Mutating an antibody Fv against dodecin

The target is the flavin-binding protein dodecin: MSDHVYKQIELTGSSTQSIQHAIENAIEKASRTLRNLHWFEVTDTRGHIESGKVIHWQVSLKVGLRIED

The starting Fv, with heavy chain (HC) and light chain (LC) each numbered sequentially, is: VH: EVQLVESGGGLVQPKGSLKLSCATSGFTFSKYFMHWVRQAPGKDLEWVARIDSKKYKYATYYAASVKDRITISRDDSQSMLYLEMNSLRSEDTAMYYCVRDKDSESIVLPAFWGQGTTLTVSS VL: EIQMTQTTSSLSASLGDRVTISCRASQDVQDILNWYQQQPDGAVKLLIYYASKLQSGVPSRFSGSGSGTDYSLTITNLEQEDIATYFCQQSFEVPLTFGGGTKLEIK

In silico complex, binder last:
Amino acid sequence: MSDHVYKQIELTGSSTQSIQHAIENAIEKASRTLRNLHWFEVTDTRGHIESGKVIHWQVSLKVGLRIED
Amino acid sequence: EVQLVESGGGLVQPKGSLKLSCATSGFTFSKYFMHWVRQAPGKDLEWVARIDSKKYKYATYYAASVKDRITISRDDSQSMLYLEMNSLRSEDTAMYYCVRDKDSESIVLPAFWGQGTTLTVSS
Amino acid sequence: EIQMTQTTSSLSASLGDRVTISCRASQDVQDILNWYQQQPDGAVKLLIYYASKLQSGVPSRFSGSGSGTDYSLTITNLEQEDIATYFCQQSFEVPLTFGGGTKLEIK
């Protein structure tokens, strides 16, 4: 990360499958308009429980967008 | 100097088809995302479609209002951008701008605009 | 999709004035917001990107500010060439969307 300036954006991803998939969904959607995403930091993880099972994951992220020039 | 020159506009009947072209020069076309943006007379600017560069596998994105009727494409060897439109409607009457993205490595950003070509769908 | 609203459709000002044009997004666009100038003949030019970054070749009397859902374009020392319509546009998500524009006239 040396010699670079980053703008941080905040995303929340969700998935019925896993924490990893929730993160990947958020990054995929953001990448449709933001092309220079370099790092992320998980800031919160939540899940919805129904009948003793986790059925849904939500993961909040800070994502670094590298600014060129 | 960056140049974007649209052509292929004109008068078309409803339900007709048309293909707009944009000839580009002054930059390495294959490295840039390209957009079409339109403006109906007296109306807001409306983003229509985007096609990504070769590095991003030419991914395409469309506004909901035109999806399934419009195809954006590019020819990197000829530095040409295209917009093929089918099943034309009166609401497609507009000035159509060819737009180069600023920097495909940052954000998606319509930055350098051509002068536009006019499409009129007769009513 | 994200709606961009410019509630002022037209402004009148005098040469040398300072004017501020407002833009509101229907949800947080996290500074991924741009400003454009459209001349009366239809020519469009990018002025500001990332809410506040000045595009190369644009005079420094143009500036952008704001955050979240509320953004502004400020023009100081208004000149004749600034007679145009000004649009905001978000690049946070697809589809890209524009505001309705604010037409600036010199009285």

All structures here are predicted, and every verdict on binding is computed from them rather than measured.

The first mutant is HC D103R/V108Y with LC Q30Y. In the parent, HC Asp103 has no stable contact, HC Val108 packs against target Thr33 and shares a backbone hydrogen bond with it, and LC Gln30 rests on target Ile9 and Glu10. Predicted affinity is lower. The mutant cannot be placed reliably, perhaps because the tyrosines crowd close-fitting sites, and the parent stays.

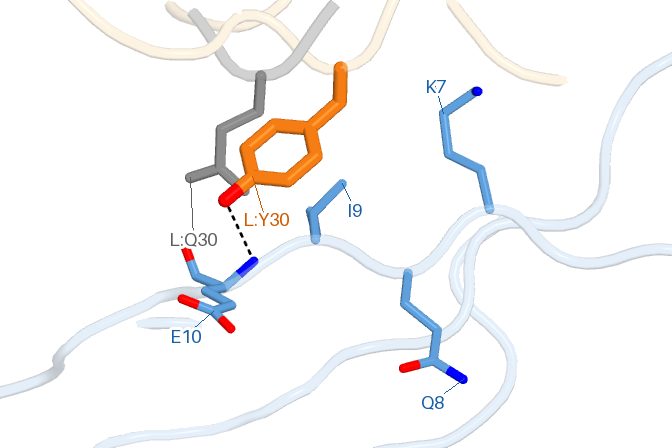
LC Q30Y beside target Lys7, Gln8, Ile9 and Glu10, with the old side chain gray, the new one orange and the target blue. Only one of the repeated predictions is pictured each time, with dashes for its possible hydrogen bonds; the text follows the consensus of the predictions, so the two can differ.

HC F33I/S104G/I107E changes Phe33, which lies against target Arg35, Ser104, which grazes it, and Ile107, which packs against target Leu34. This mutant is predicted to bind worse. Its position is uncertain, but a charged glutamate is probably a poor neighbor for leucine.

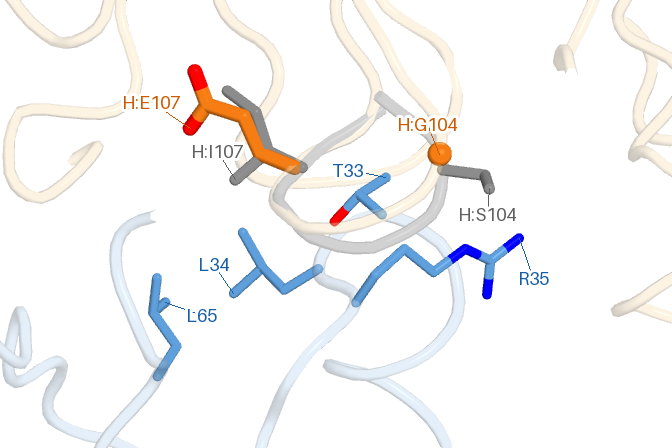
HC I107E and S104G near target Thr33, Leu34 and Arg35.

In HC R50Y/S106Q, the outgoing Arg50 hydrogen-bonds to the backbone of target Arg32, and Ser106 pairs backbone to backbone with target Arg35. Predicted binding is about the same, so the parent stays. Both bonds survive, which may explain the tolerance, and Gln106 reaches target Glu68 without evident benefit.

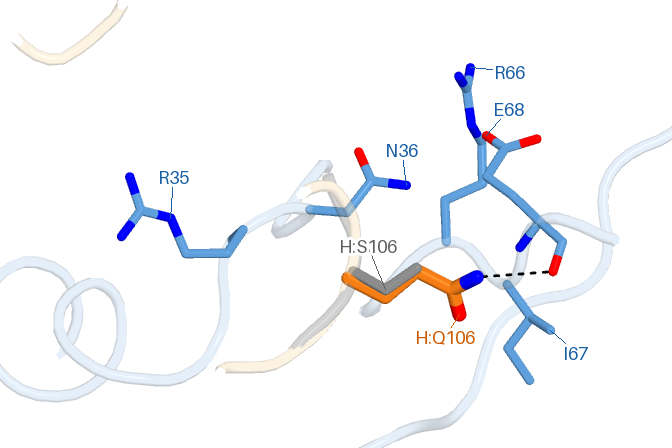
HC S106Q near target Arg35, Asn36 and Glu68.

HC V108S with LC Y50K/S91K alters two partners of target Thr33, HC Val108 and LC Ser91, along with LC Tyr50, which lies against target Lys7. Predicted affinity is much lower. No dependable complex emerges; lost packing and new positive charge near Lys7 are plausible causes.

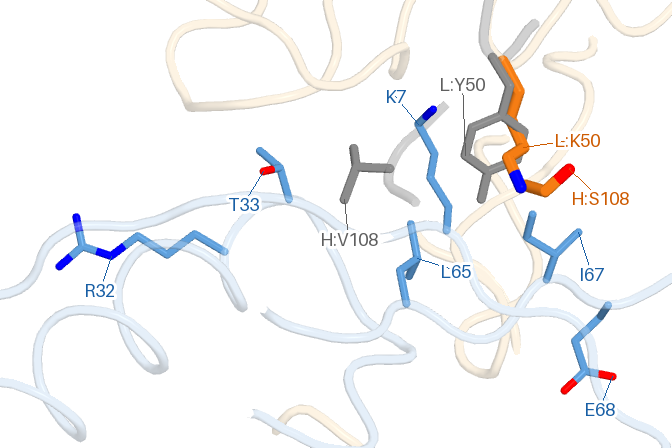
HC V108S and LC Y50K laid onto the parent's pose, near target Lys7, Arg32 and Thr33.

HC Y56V/I107V shrinks the residues that pack against target Arg35 and Leu34, respectively. Predicted binding is weaker. The model does not settle on an arrangement, and the valines may be too short to maintain these contacts.

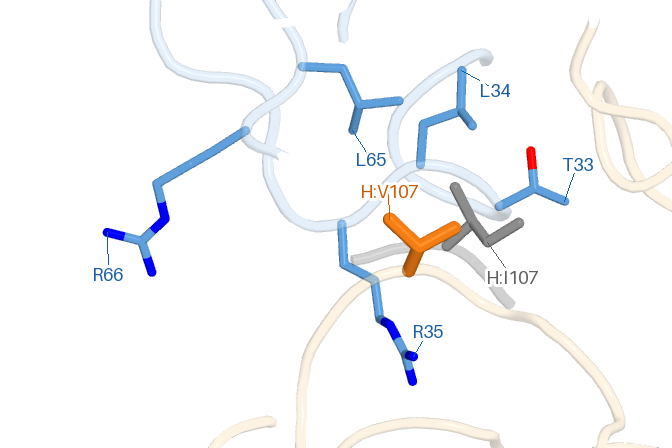
HC I107V near target Thr33, Leu34 and Arg35.

HC F33L/D52G replaces two partners of target Arg35: Phe33 lies against it and Asp52 forms a salt bridge with it. The mutant is predicted to bind far worse. Its docking is unreliable, probably in part because a negative charge beside the arginine disappears with nothing to replace it.

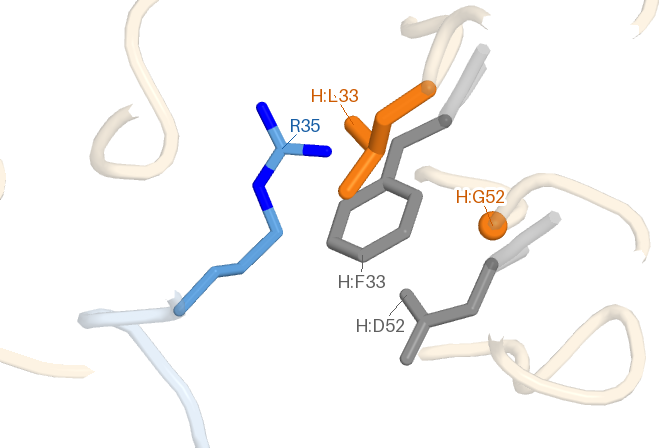
HC F33L and D52G beside target Arg35.

HC S104W/E105N/V108S falls within CDR-H3, where Ser104 brushes target Arg35, the Glu105 backbone bonds to target Asn36, and Val108 holds target Thr33. Predicted affinity is lower. With no trustworthy structure the cause is unclear, although serine again removes the valine's nonpolar surface.

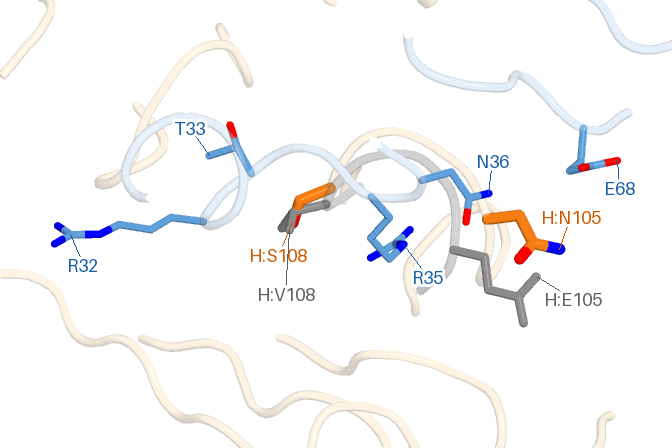
HC E105N and V108S near target Thr33, Asn36 and Glu68.

HC F33D/Y56H with LC E93Y changes both aromatic residues that pack against target Arg35, plus a glutamate that only skims target Lys29 and Thr33. Predicted affinity is higher, and this mutant becomes the parent. HC Asp33 forms a salt bridge with Arg35, while HC His56 packs against it and adds a hydrogen bond. LC Tyr93 lies on the target helix at Lys29 and Ala30, and LC Phe92 gains contact with target Leu34. Polar partners for the arginine and broader cover of the helix could both contribute.

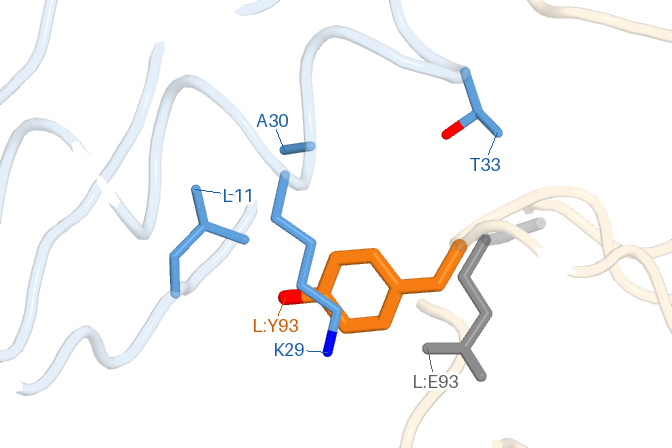
LC E93Y near target Leu11, Lys29, Ala30 and Thr33.

The next mutant is HC R50Q/S106Y with LC S91W. The old residues hydrogen-bond to target Arg32, Arg35 and Thr33, respectively. Predicted binding is much weaker, and the complex is poorly defined. Since the two HC positions have already tolerated change, suspicion falls on the bulky tryptophan beside Thr33, though it is not tested alone.

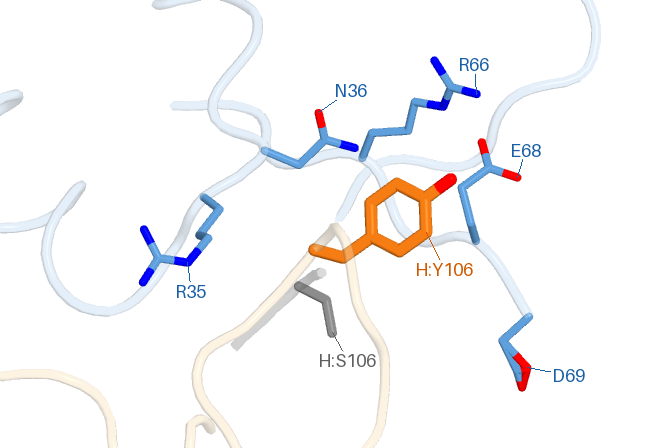
HC S106Y near target Arg35, Asn36 and Glu68.

LC D31E/V94A lengthens the aspartate that forms a salt bridge with target Lys7 and shortens the valine that packs against target Arg32. The mutant is predicted to bind better and becomes the parent. Glu31 keeps the bridge, Ala94 only brushes Arg32 and Thr33, and LC Tyr93 now reaches target Leu11, while HC Tyr61 loses its contact with Arg32. A small shift may seat the light chain more comfortably, but neither mutation can take sole credit.

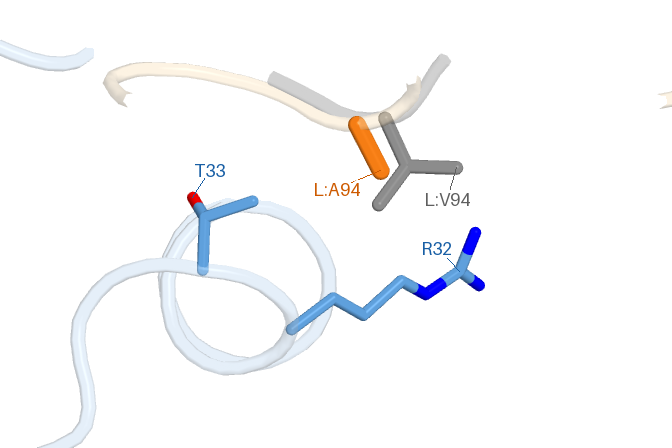
LC V94A beside target Arg32 and Thr33.

In this parent, HC Asp101 forms a salt bridge with target Arg35, and HC Ile107 packs against target Leu34 while its backbone bonds to Arg35. With HC D101N/I107L, predicted affinity is far lower. Asn101 makes no lasting contact, and Leu107 merely grazes Thr33 and Leu34. Both mutations look conservative, yet charge at one position and side-chain shape at the other appear to matter.

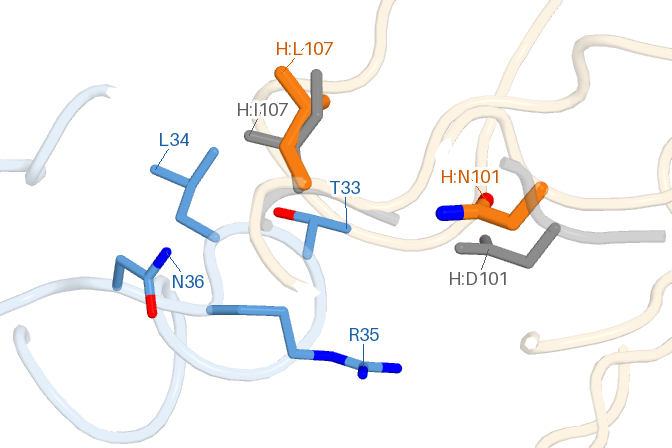
HC I107L and D101N near target Thr33, Leu34 and Arg35.

LC S91N/A94G changes Ser91, whose backbone bonds to target Thr33, and Ala94, which lightly touches target Arg32 and Thr33. This mutant is predicted to bind much worse. The bond from position 91 is gone, as is the packing of LC Tyr93 against target Leu11, despite a new backbone bond between HC Ser106 and target Asn36. A larger residue at 91 or a flexible glycine at 94 may unsettle CDR-L3.

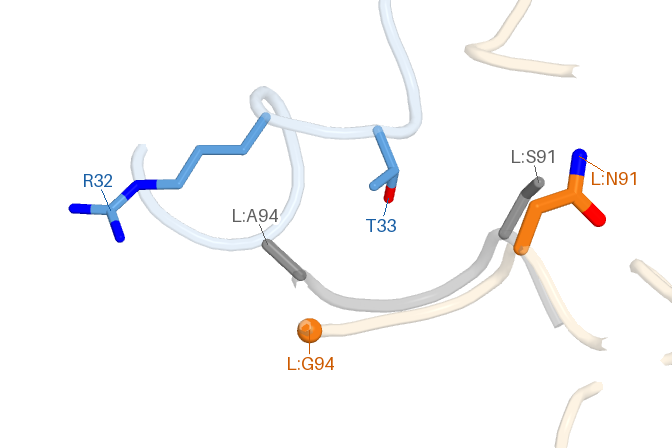
LC S91N and A94G beside target Arg32 and Thr33.

HC S106Q with LC E31Y replaces a serine whose backbone bonds to target Arg35 and the glutamate paired with target Lys7. Predicted binding is far weaker. HC Gln106 keeps the backbone-to-backbone bond, but LC Tyr31 finds no stable partner and LC Phe92 leaves target Leu34; gains elsewhere do not compensate. S106Q was tolerated earlier, so the lost salt bridge is the likelier cause.

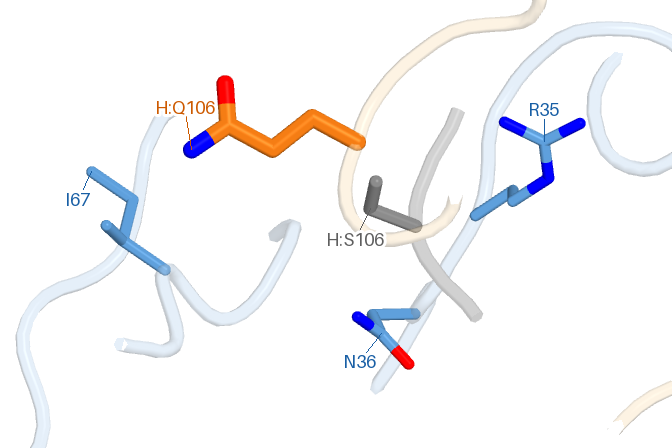
HC S106Q near target Arg35, Asn36 and Ile67.

LC I32V/Y50R/L96M alters Ile32, which packs against target Leu34, Tyr50, which skims target Asn36 and Leu65, and Leu96, which skims target Thr33. Predicted affinity is much lower. No binding mode is convincing, but this is again a positive residue at LC 50, where repulsion from target Lys7 is possible.

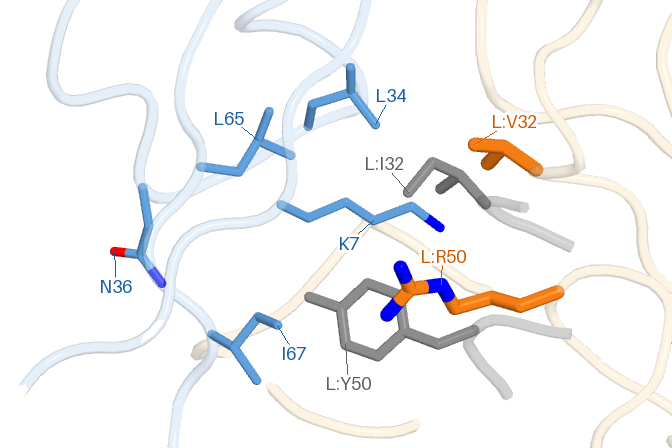
LC I32V and Y50R near target Lys7, Leu34, Asn36 and Leu65.

HC S104P/S106D changes two CDR-H3 serines: Ser104 just touches target Arg35, and Ser106 bonds to it through the backbone. Predicted binding is stronger, and the mutant becomes the parent. The backbones of HC Asp103, Pro104 and Asp106 now bond to Arg35, and Asp106 also hydrogen-bonds to target Asn36. Proline may hold the loop in a shape that cups the arginine, while aspartate adds favorable charge nearby.

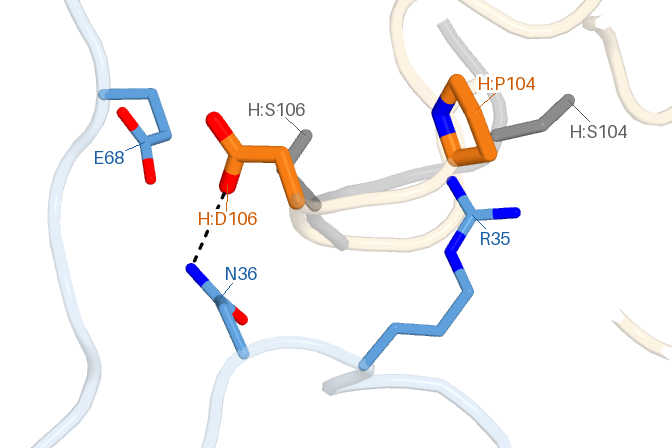
HC S106D and S104P near target Arg35, Asn36 and Glu68.

HC D33N/A111E replaces Asp33, which forms a salt bridge with target Arg35, and Ala111, which has no regular contact. The mutant is predicted to bind worse. Asn33 only grazes Arg35 and Glu111 stays clear of the target, so the lost charge at position 33 is the probable explanation.

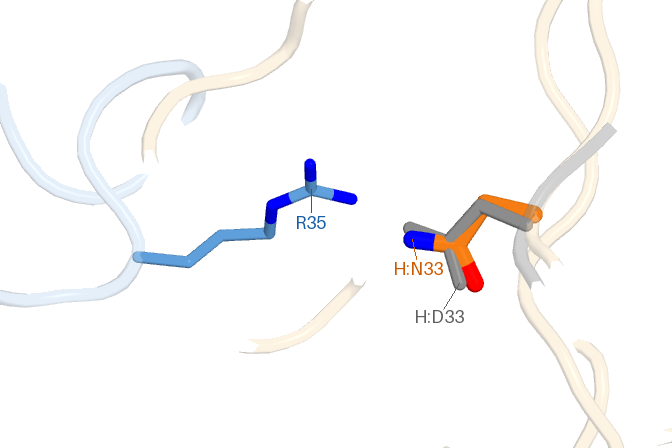
HC D33N beside target Arg35.

HC R50D with LC A94S changes the arginine that bonds to the backbone of target Arg32, close to the like charge of target Arg35, and the alanine that brushes target Arg32 and Thr33. Predicted affinity is essentially unchanged, and the parent stays. HC Asp50 makes no stable contact, while LC Ser94 behaves like alanine. Relief of charge repulsion may offset the lost hydrogen bond.

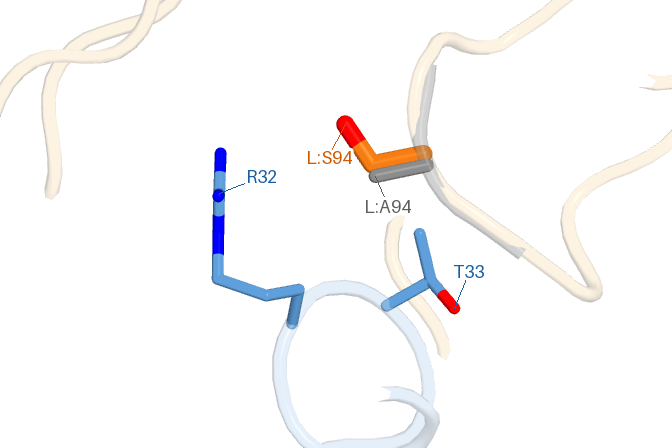
LC A94S beside target Arg32 and Thr33.

The best design carries HC F33D/Y56H/S104P/S106D and LC D31E/E93Y/V94A. It has a confidently modelled interface and is predicted to bind far better than the starting Fv. Its sequence is: VH: EVQLVESGGGLVQPKGSLKLSCATSGFTFSKYDMHWVRQAPGKDLEWVARIDSKKHKYATYYAASVKDRITISRDDSQSMLYLEMNSLRSEDTAMYYCVRDKDPEDIVLPAFWGQGTTLTVSS VL: EIQMTQTTSSLSASLGDRVTISCRASQDVQEILNWYQQQPDGAVKLLIYYASKLQSGVPSRFSGSGSGTDYSLTITNLEQEDIATYFCQQSFYAPLTFGGGTKLEIK

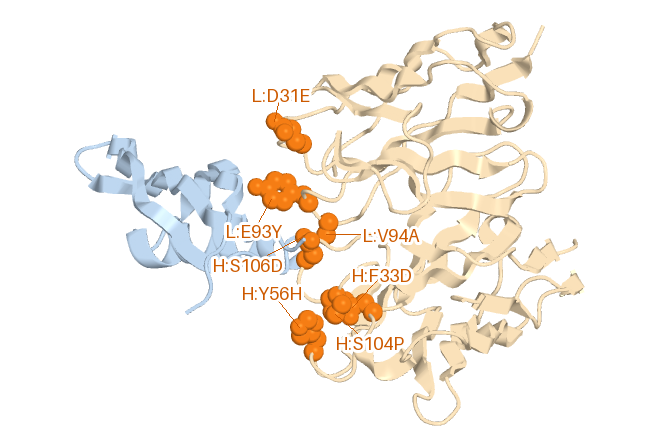
The final complex, with dodecin pale blue, the Fv pale orange and side chains that differ from the start as orange spheres.

The predictions favor a binder that surrounds target Arg35 with negative charge and backbone hydrogen bonds. Aspartates at HC 33 and 101 supply the salt bridges, and a CDR-H3 containing Pro104 and Asp106 supplies the backbone partners and reaches target Asn36. Target Thr33 and Leu34 call for a close fit, provided by branched, nonpolar HC Ile107 and Val108, small LC Ser91 and aromatic LC Phe92. Target Lys7 favors an acidic residue at LC 31. An aromatic ring at LC 93 covers target Leu11, Lys29 and Ala30, and alanine or serine suits LC 94, while HC 50 is fairly tolerant.

The changes to avoid are removing the acidic partners of Arg35 or Lys7, placing a positive residue at LC 50, enlarging LC Ser91, and reshaping HC Ile107 or Val108. Each appears only in mutants with lower predicted affinity, although always alongside other mutations, so its individual cost remains an inference.